# Nanobody design against a Myxococcales CBS domain-containing protein

The target is a CBS domain-containing protein from Myxococcales, and the sequence used may cover only one domain of it.

Target sequence: MDATRVATVMTPFPYHVDAREDLRTAHGMMEQHDIRHLPVMRDGELAGIVSQRELEVAMSLMGERDPELRLPVWAICRRDPRKVELDASIVEVAEMMANEHIGSVLVTRKGKLAGIITTVDICRAFAELLRGNSPPDVVA

Starting nanobody (VHH, 116 residues): QVQLQESGGGLVQAGGSLRLSCVASGRNVAKNLNVWFRQAPGKERKFVAAIKDSRTFYAESVKGRFTISRDNAKNTVHLQMNSLKPEDTAVYYCHSYDVELPGHYWGKGTQVTVSS

The two are predicted to dock like this:
Amino acid sequence: MDATRVATVMTPFPYHVDAREDLRTAHGMMEQHDIRHLPVMRDGELAGIVSQRELEVAMSLMGERDPELRLPVWAICRRDPRKVELDASIVEVAEMMANEHIGSVLVTRKGKLAGIITTVDICRAFAELLRGNSPPDVVA
Amino acid sequence: QVQLQESGGGLVQAGGSLRLSCVASGRNVAKNLNVWFRQAPGKERKFVAAIKDSRTFYAESVKGRFTISRDNAKNTVHLQMNSLKPEDTAVYYCHSYDVELPGHYWGKGTQVTVSS
């Protein structure tokens, strides 16, 4: 497998939530599975993405214990998430995340959701690179 | 940068009606999640109503009495409040959330006081 391709660092087959689900349900799924980003689906198609931070901010603003909070996930999800195909470069994705200030990029195969790359995935891959590849000594 | 300004609050007798307006400037908010919140003295801020695209959402305590709407031509969100009760007394805040270019924008609030 080409070490520079996104498939080597992505989280495959990510958990996801239906766009009509309540914010609390989506937050519970993130806590249950210890994930920070959740693809949002509608009628089997990718509809967006939501982060744990965005959900927690929204729930805090709306009173997370308020039984009258009845907003669906799609109301706060990003509807045009950044996407790349399986053969995309890790460098391209990392630069995109840094330049656009985004914490995740979705990975598709022939237009269907295949994976997700988060800032954590990039950090993990970087740590593995450093442990496996000490910089060569520079000849003076 | 979106600036929001609420208006239409005031003192009203129980059973009466008020119409709140939230005028946005800077950027158009038609595609945002637009929300009304309220905060009674000493209490946490509470969700009242929201509008996104063609869908509306209401807190159970206001359902059937309040109607949220949007006038896209005037970049304005409204809250029609009917059958007002003393427990509706609060500062009402307009909030707009741009989900595509993430940002939360708040108005300064407008006082609604419902006397019994």
């Amino acid at each position: 497998m080409d070490a520079t391709r996104v498939a080597t660092v992505m989280t495959p087959f990510p958990y996801h939530v239906d766009a009509r689900e309540d914010l609390r349900t989506a937050h519970g799924m993130m806590e249950q599975h210890d994930i920070r980003h959740l693809p949002v689906m509608r009628d089997g198609e990718l509809a967006g993405i939501v982060s744990q931070r965005e959900l927690e901010v929204a729930m805090s603003l709306m009173g997370e214990r308020d039984p009258e909070l009845r907003l669906p996930v799609w109301a706060i999800c990003r509807r045009d998430p950044r996407k790349v195909e399986l053969d995309a470069s890790i460098v391209e994705v990392a630069e995109m995340m840094a330049n656009e200030h985004i914490g995740s990029v979705l990975v598709t195969r022939k237009g269907k959701l295949a994976g997700i790359i988060t800032t954590v995935d990039i950090c993990r891959a970087f740590a593995e690179l450093l442990r496996g590849n000490s910089p060569p000594d520079v000849v003076a | 940068q979106v600036q929001l300004q609420e208006s239409g609050g005031g003192l009203v007798q129980a059973g009466g009606s008020l119409r709140l307006s939230c005028v946005a400037s800077g950027r158009n908010v038609a595609k945002n999640l637009n929300v009304w919140f309220r905060q009674a003295p000493g209490k946490e801020r509470k969700f009242v109503a929201a509008i996104k695209d063609s869908r509306t959402f209401y807190a159970e305590s206001v359902k059937g009495r309040f109607t949220i709407s949007r006038d896209n031509a005037k970049n304005t969100v409204h809250l029609q409040m009917n059958s007002l009760k003393p427990e509706d007394t609060a500062v009402y805040y307009c909030h707009s959330y741009d989900v595509e270019l993430p940002g939360h924008y708040w108005g300064k609030g407008t006082q609604v006081t419902v006397s019994s």

The site includes a helical face running from target Arg53 to Met62, loop residues such as Leu71 and Pro72, and a short helical stretch from Trp74 to Ile76. Target Arg78 and Arg79 follow in a loop, and Arg42 sits on a strand.

All structures and binding outcomes here are computed, not measured. Each variant is made from, and compared with, the baseline, the best design up to that point. Numbering is sequential along each chain rather than by an antibody scheme.

## H104D

Predicted binding deteriorates after H104D. In the baseline, binder His104 in CDR3 rests against target Val57 and Leu61, and the variant has no reliable pose. A short, charged aspartate may cover these nonpolar residues less well, at least in the starting design. The edit is dropped.

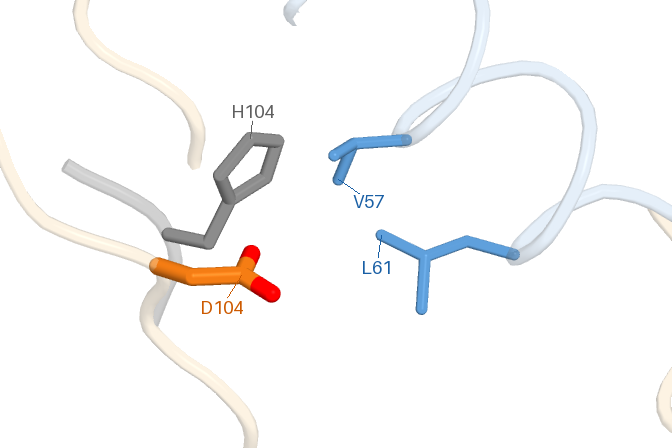
H104D near target Val57 and Leu61, overlaid on the baseline pose, with the old side chain gray, the new one orange and target residues blue. Only one of the repeated predictions is pictured each time, with dashes for its possible hydrogen bonds; the discussion ignores those that don't recur across predictions.

## E100L

E100L lowers predicted affinity. Binder Glu100 in CDR3 only grazes target Arg79 and Asp80, yet with leucine the complex cannot be modelled with confidence. Such faint contacts do not explain the loss, and Glu100 stays.

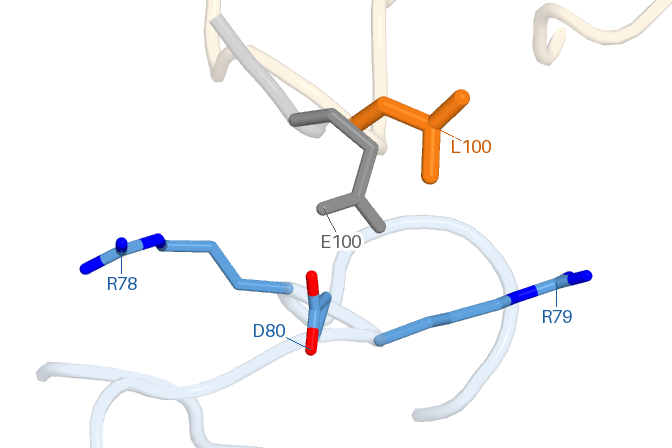
E100L with target Arg78, Arg79 and Asp80.

## V99Q

Carrying V99Q, the binder is predicted to bind like the baseline. Binder Val99 in CDR3 lies against target Ile76. Glutamine keeps that contact, adds Ala75 and hydrogen-bonds to the target backbone at Trp74, Ala75 and Cys77. The cost of taking a polar amide out of water may cancel the new bonds. The edit is not kept.

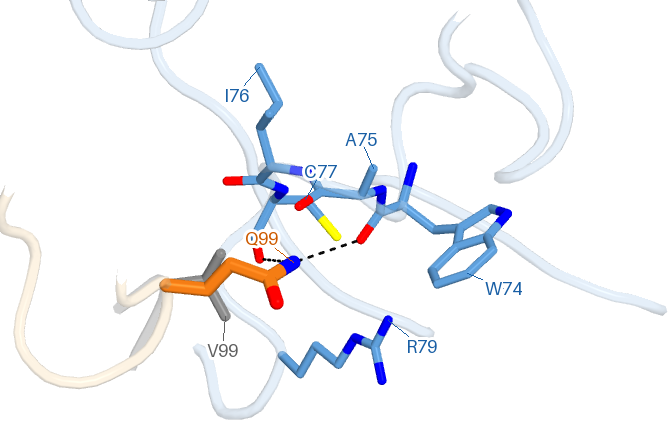
V99Q with target Trp74 to Cys77 and Arg79.

## L33E/Y97F

Modelled binding deteriorates after L33E/Y97F. Binder Leu33 in CDR1 normally touches target Ala75, and Tyr97 in CDR3 touches target Ile76. The variant yields no dependable structure. A charge in a nonpolar contact is a plausible cause, but the lost tyrosine hydroxyl may also matter. Both edits are dropped.

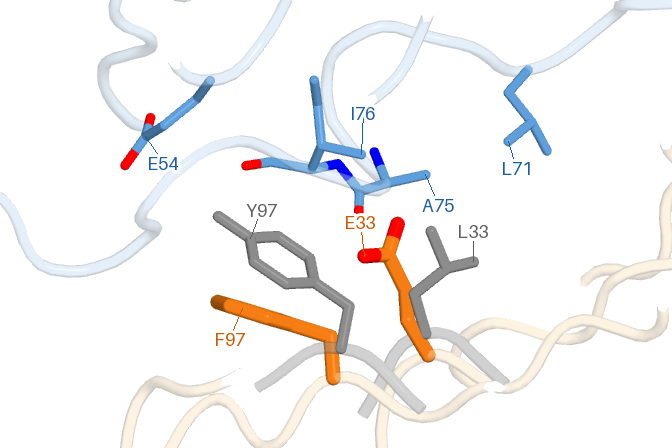
L33E/Y97F overlaid on the baseline pose, with target Glu54, Leu71, Ala75 and Ile76.

## L33M/R55N

L33M/R55N lowers computed affinity. Binder Leu33 contacts target Ala75, while binder Arg55 in CDR2 leans on target Trp74, close to the like charge of target Arg42. Asparagine would remove that repulsion, but the variant's placement is uncertain and the two edits cannot be separated. The baseline stands.

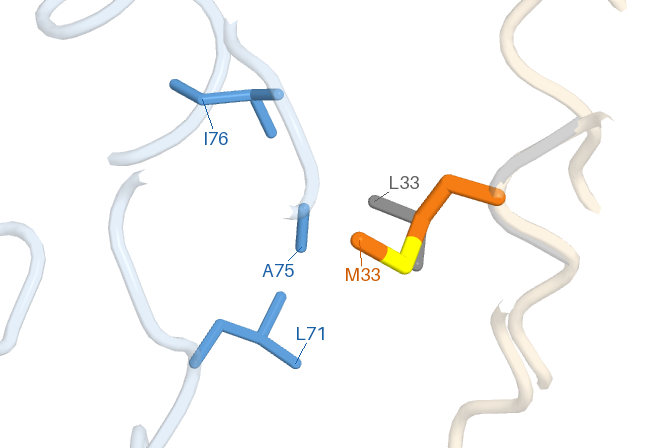
L33M overlaid on the baseline pose, with target Leu71, Ala75 and Ile76.

## K52R

With K52R, the binder is predicted to bind far better than the baseline. Binder Lys52 in CDR2 lies against target Trp74. Arginine hydrogen-bonds to the target backbone at Trp74, Ala75 and Cys77 and packs against Ala75 and Arg79. In CDR3, binder Val99 gains contact with target Cys77, and Glu100 with target Arg78.

The flat guanidinium group can donate hydrogen bonds in several directions, which suits backbone carbonyls at the end of a helix. This apparently outweighs the positive charge of target Arg79, which remains close. K52R enters the baseline.

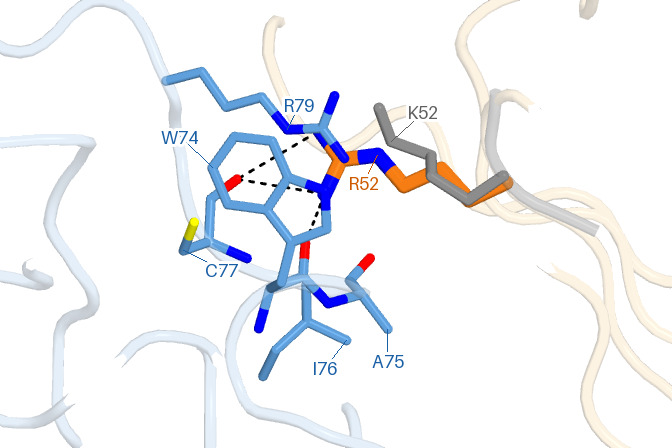
K52R with target Trp74 to Cys77 and Arg79.

## L33Y/F57M/Y97A/E100F

Predicted binding deteriorates sharply after L33Y/F57M/Y97A/E100F. In the baseline, binder Leu33 touches target Met62 and Ala75, Phe57 in CDR2 covers target Leu71 and Pro72, and Tyr97 meets target Ile76. Binder Glu100 now forms a salt bridge with target Arg78 and a hydrogen bond to the Arg79 backbone. The variant alters all these positions and finds no convincing pose, so no single edit can be blamed. None is kept.

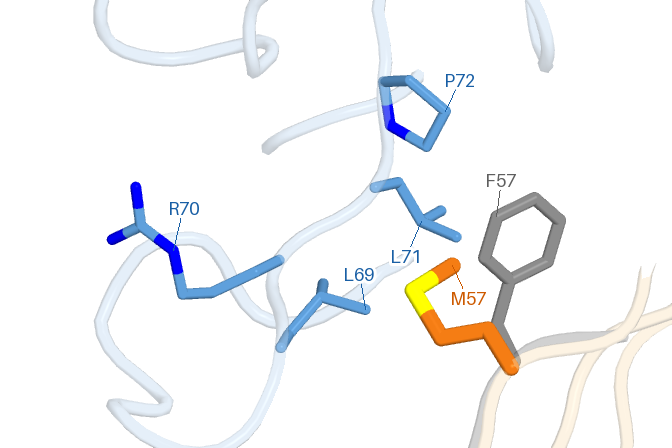
F57M overlaid on the baseline pose, with target Leu69 to Pro72.

## F57T/H104D

F57T/H104D greatly lowers predicted affinity. It removes the binder's Phe57 ring from target Leu71 and Pro72, and its His104 ring from target Val57 and Leu61. No trustworthy complex results. Shrinking both side chains may cost too much packing in this background, and the pair is dropped.

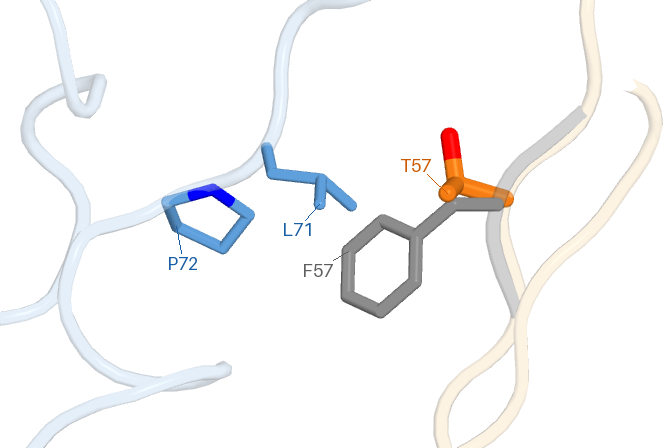
F57T overlaid on the baseline pose, with target Leu71 and Pro72.

## L33W/F57Y/E100V/H104N

Carrying L33W/F57Y/E100V/H104N, the binder is expected to bind far worse than the baseline. Its pose is unresolved. Tryptophan adds bulk where binder Leu33 meets target Met62 and Ala75, and valine cannot keep the salt bridge to target Arg78. The other edits alter binder contacts with target Leu71 and Pro72 (position 57) and Val57 and Leu61 (position 104). Any could contribute, and all are discarded.

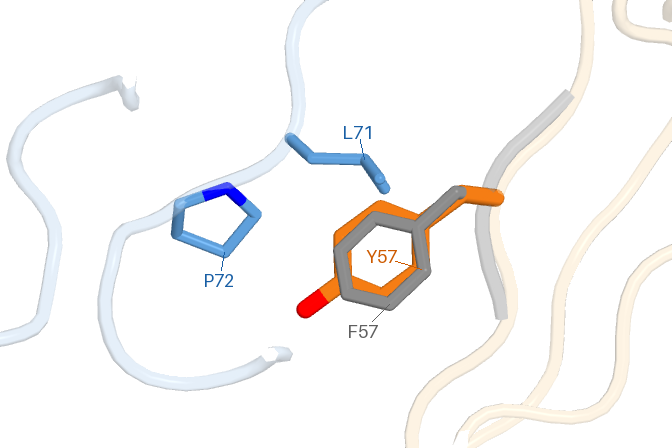
F57Y overlaid on the baseline pose, with target Leu71 and Pro72.

## N32D/R55E/P102L/H104D

Predicted binding improves greatly after N32D/R55E/P102L/H104D. Where binder Arg55 faced a like charge, Glu55 forms salt bridges with target Arg42 and Arg79 and a hydrogen bond to Trp74. In CDR3, binder Pro102 only brushed target Glu54, whereas Leu102 packs against both Arg53 and Glu54. Binder Asp104 keeps the contact with target Leu61 but not Val57, and binder Tyr97 now reaches both. Position 32 in CDR1 has no lasting target contact before or after, and binder Leu33 and Val99 lose some packing.

The charge reversal is the clearest chemical explanation, though no variant isolates it. H104D, unfavorable alone, is at least tolerated in this company. All four edits are carried forward.

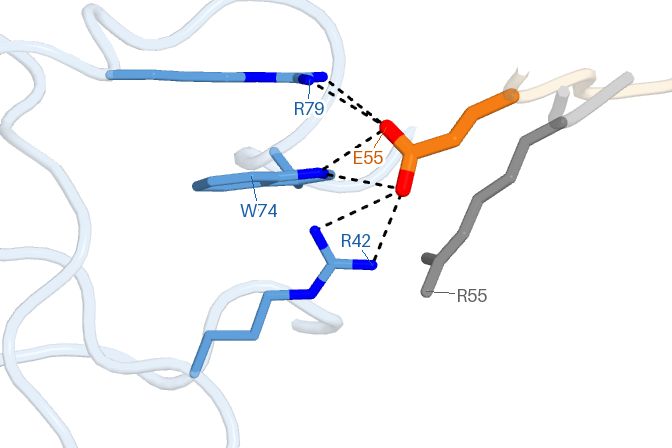
R55E with target Arg42, Trp74 and Arg79.

## E55D/A59T/Y97R/E100I

E55D/A59T/Y97R/E100I lowers modelled affinity. Binder Asp55 keeps the salt bridges to target Arg42 and Arg79, but packs against Trp74 instead of hydrogen-bonding to it. Binder Arg97 scarcely reaches target Val57 and Leu61, where tyrosine packed, and Thr59 in CDR2 loosens alanine's contact with target Glu68. Binder Ile100 has a backbone hydrogen bond to target Arg78 in place of the salt bridge. Trading an aromatic ring for a charge on the nonpolar helix face is a likely contributor. The baseline is unchanged.

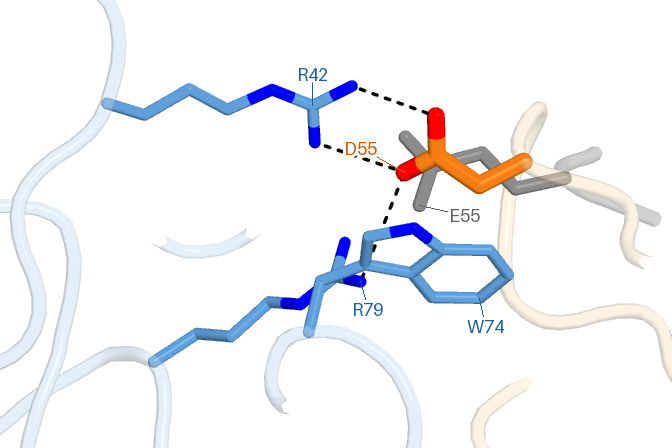
E55D with target Arg42, Trp74 and Arg79.

## A59L/L102I

With A59L/L102I, the binder is predicted to bind about as well as the baseline. Binder Ile102 touches target Glu54 and Val57 rather than Arg53 and Glu54, while Leu59 meets target Glu68 more faintly than alanine did. In the binder framework, Ser61 loses its hydrogen bonds to that glutamate and Lys46 gains a salt bridge to it. The exchanges seem to balance, and neither edit is kept.

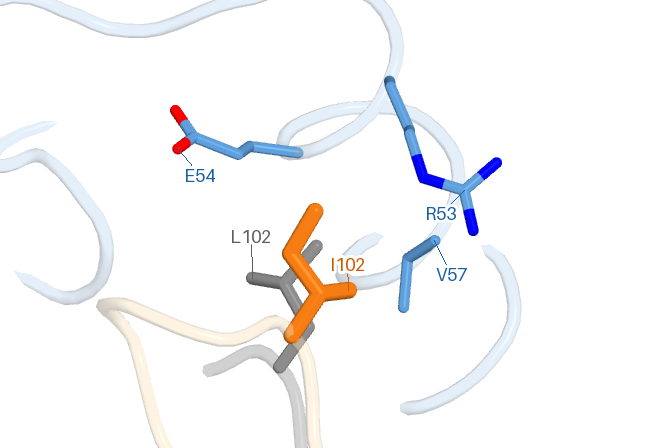
L102I with target Arg53, Glu54 and Val57.

## N34M/F57T

Computed binding improves after N34M/F57T. Binder Phe57 covered target Leu71, Pro72 and Ala75, while the smaller Thr57 sits against Pro72 and Trp74. Binder Arg52 and Glu55 also gain packing on target Trp74, although Glu55 loses its hydrogen bond there, and binder Leu33 regains target Ala75. Position 34 in CDR1 makes no steady target contact as either residue.

Threonine may let CDR2 settle around the tryptophan, or Met34 may act indirectly. F57T earlier accompanied a large predicted loss, so any benefit appears to depend on context. Both edits join the baseline.

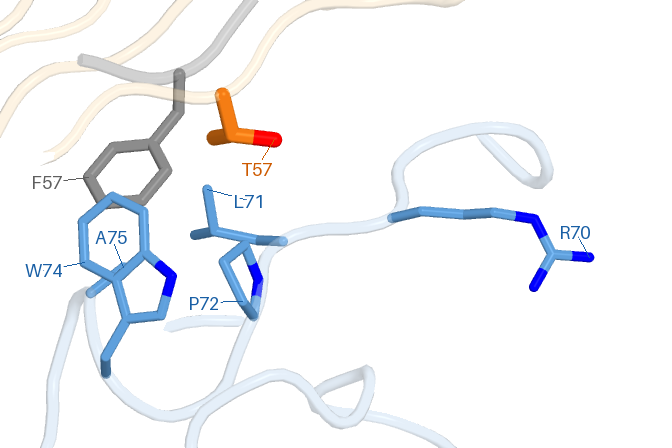
F57T with target Arg70, Leu71, Pro72, Trp74 and Ala75.

## V35M/Y97M/V99L/D104Y

V35M/Y97M/V99L/D104Y lowers predicted affinity. Binder Tyr97 spans target Ala58, Leu61, Met62 and Ile76, but methionine retains only Ala58 and Leu61. Binder Met35 in CDR1 and Leu99 pack against target Leu71 and Ile76 respectively, where the valines made only glancing contacts, and Tyr104 touches target Leu61 as aspartate did. Meanwhile, binder Leu33 and His95 lose target Met62. Poorer coverage of that methionine may outweigh the additions. The edits are dropped.

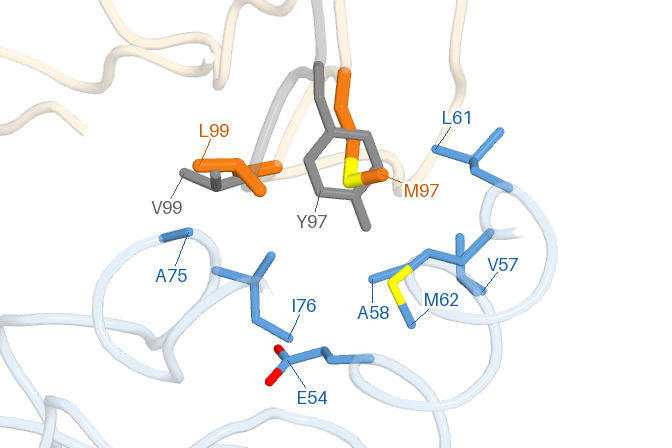
Y97M and V99L with target Glu54, Val57, Ala58, Leu61, Met62, Ala75 and Ile76.

## K31G/S54G/E55D/E100L

Carrying K31G/S54G/E55D/E100L, the binder is expected to bind like the baseline. Binder positions 31 (CDR1) and 54 (CDR2) have no persistent target contact either way. Binder Asp55 reproduces glutamate's salt bridges to target Arg42 and Arg79 and its packing on Trp74, suggesting that charge matters more here than length. Binder Leu100 gives up the salt bridge to target Arg78, which thus seems dispensable in this background, although E100L was unfavorable in the starting design. The baseline is retained.

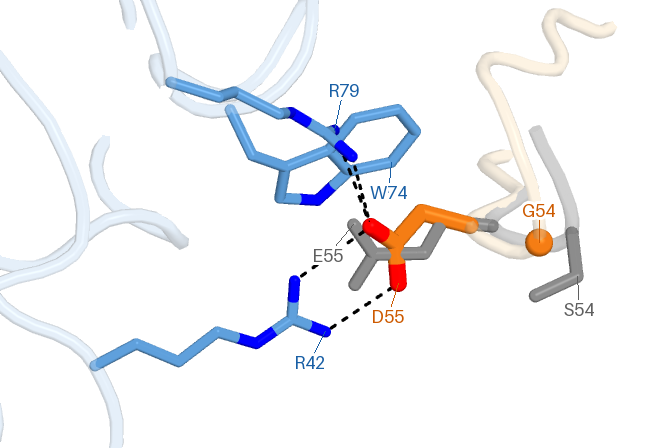
E55D and S54G with target Arg42, Trp74 and Arg79.

## L33N/R52L

Predicted binding deteriorates severely after L33N/R52L. The variant cannot be placed reliably. A leucine side chain cannot supply binder Arg52's hydrogen bonds to the target backbone at Trp74, Ala75 and Cys77. Asparagine puts a polar group where binder Leu33 meets target Met62, Leu71 and Ala75. Either could account for the loss, and neither is kept.

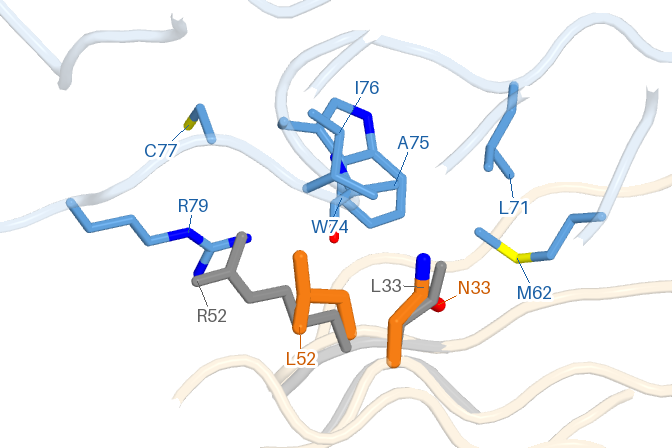
R52L and L33N overlaid on the baseline pose, with target Met62, Leu71, Trp74 to Cys77 and Arg79.

## L33M/R52Y/T56A/Y97F

L33M/R52Y/T56A/Y97F greatly lowers predicted affinity. Again no credible pose emerges. Tyrosine is unlikely to reproduce binder Arg52's backbone hydrogen bonds, and the edits to binder Leu33 and Tyr97 alter the packing around target Met62. Binder Thr56 in CDR2 only skims target Trp74. Losing the arginine is a plausible but unisolated cause, and the baseline stands.

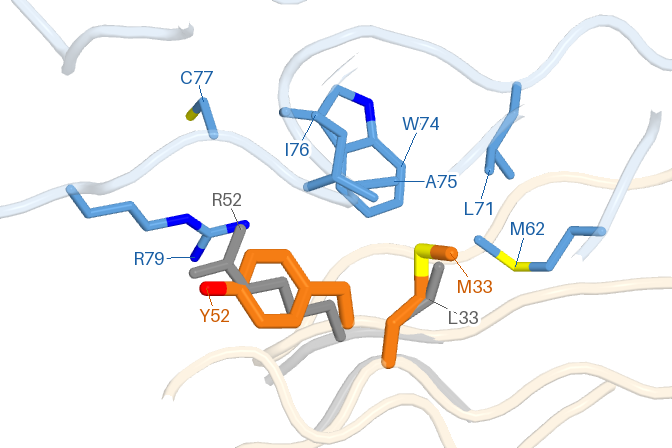
R52Y and L33M overlaid on the baseline pose, with target Met62, Leu71, Trp74 to Cys77 and Arg79.

## Best design

The best design carries N32D/N34M/K52R/R55E/F57T/P102L/H104D. It is predicted to bind far better than the starting nanobody, with a confidently modelled interface.

Final sequence: QVQLQESGGGLVQAGGSLRLSCVASGRNVAKDLMVWFRQAPGKERKFVAAIRDSETTYAESVKGRFTISRDNAKNTVHLQMNSLKPEDTAVYYCHSYDVELLGDYWGKGTQVTVSS

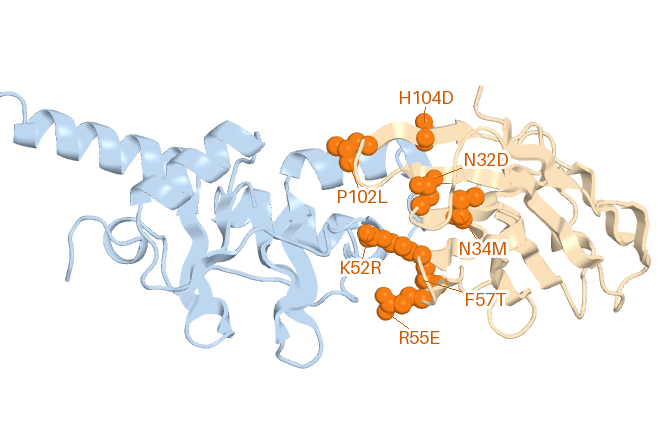
The final complex, with the target pale blue, the binder pale orange and side chains that differ from the start as orange spheres.

## What the target wants from a binder

The predictions favor arginine at binder position 52, hydrogen-bonding to the target backbone at Trp74, Ala75 and Cys77. This is the only gain traced to a single edit. They also favor acids facing the target's arginines: binder Asp53 at Arg79, glutamate or aspartate at position 55 between Arg42 and Arg79, and, less consistently, Glu100 at Arg78.

On the nonpolar surface, they favor binder Leu33 against target Met62, Leu71 and Ala75, and binder Tyr97 across target Ala58, Leu61, Met62 and Ile76, supported by framework Phe37 and Phe47. Leucine or isoleucine at binder position 102 suits the target helix near Glu54, and a compact Thr57 fits by target Pro72 and Trp74 in the final background.

They argue against a positive charge at binder position 55 and against replacing Arg52, Leu33 or Tyr97, although that evidence comes from combined edits. Edits at binder positions 57, 100 and 104 fare differently in different combinations and need rechecking in each new background.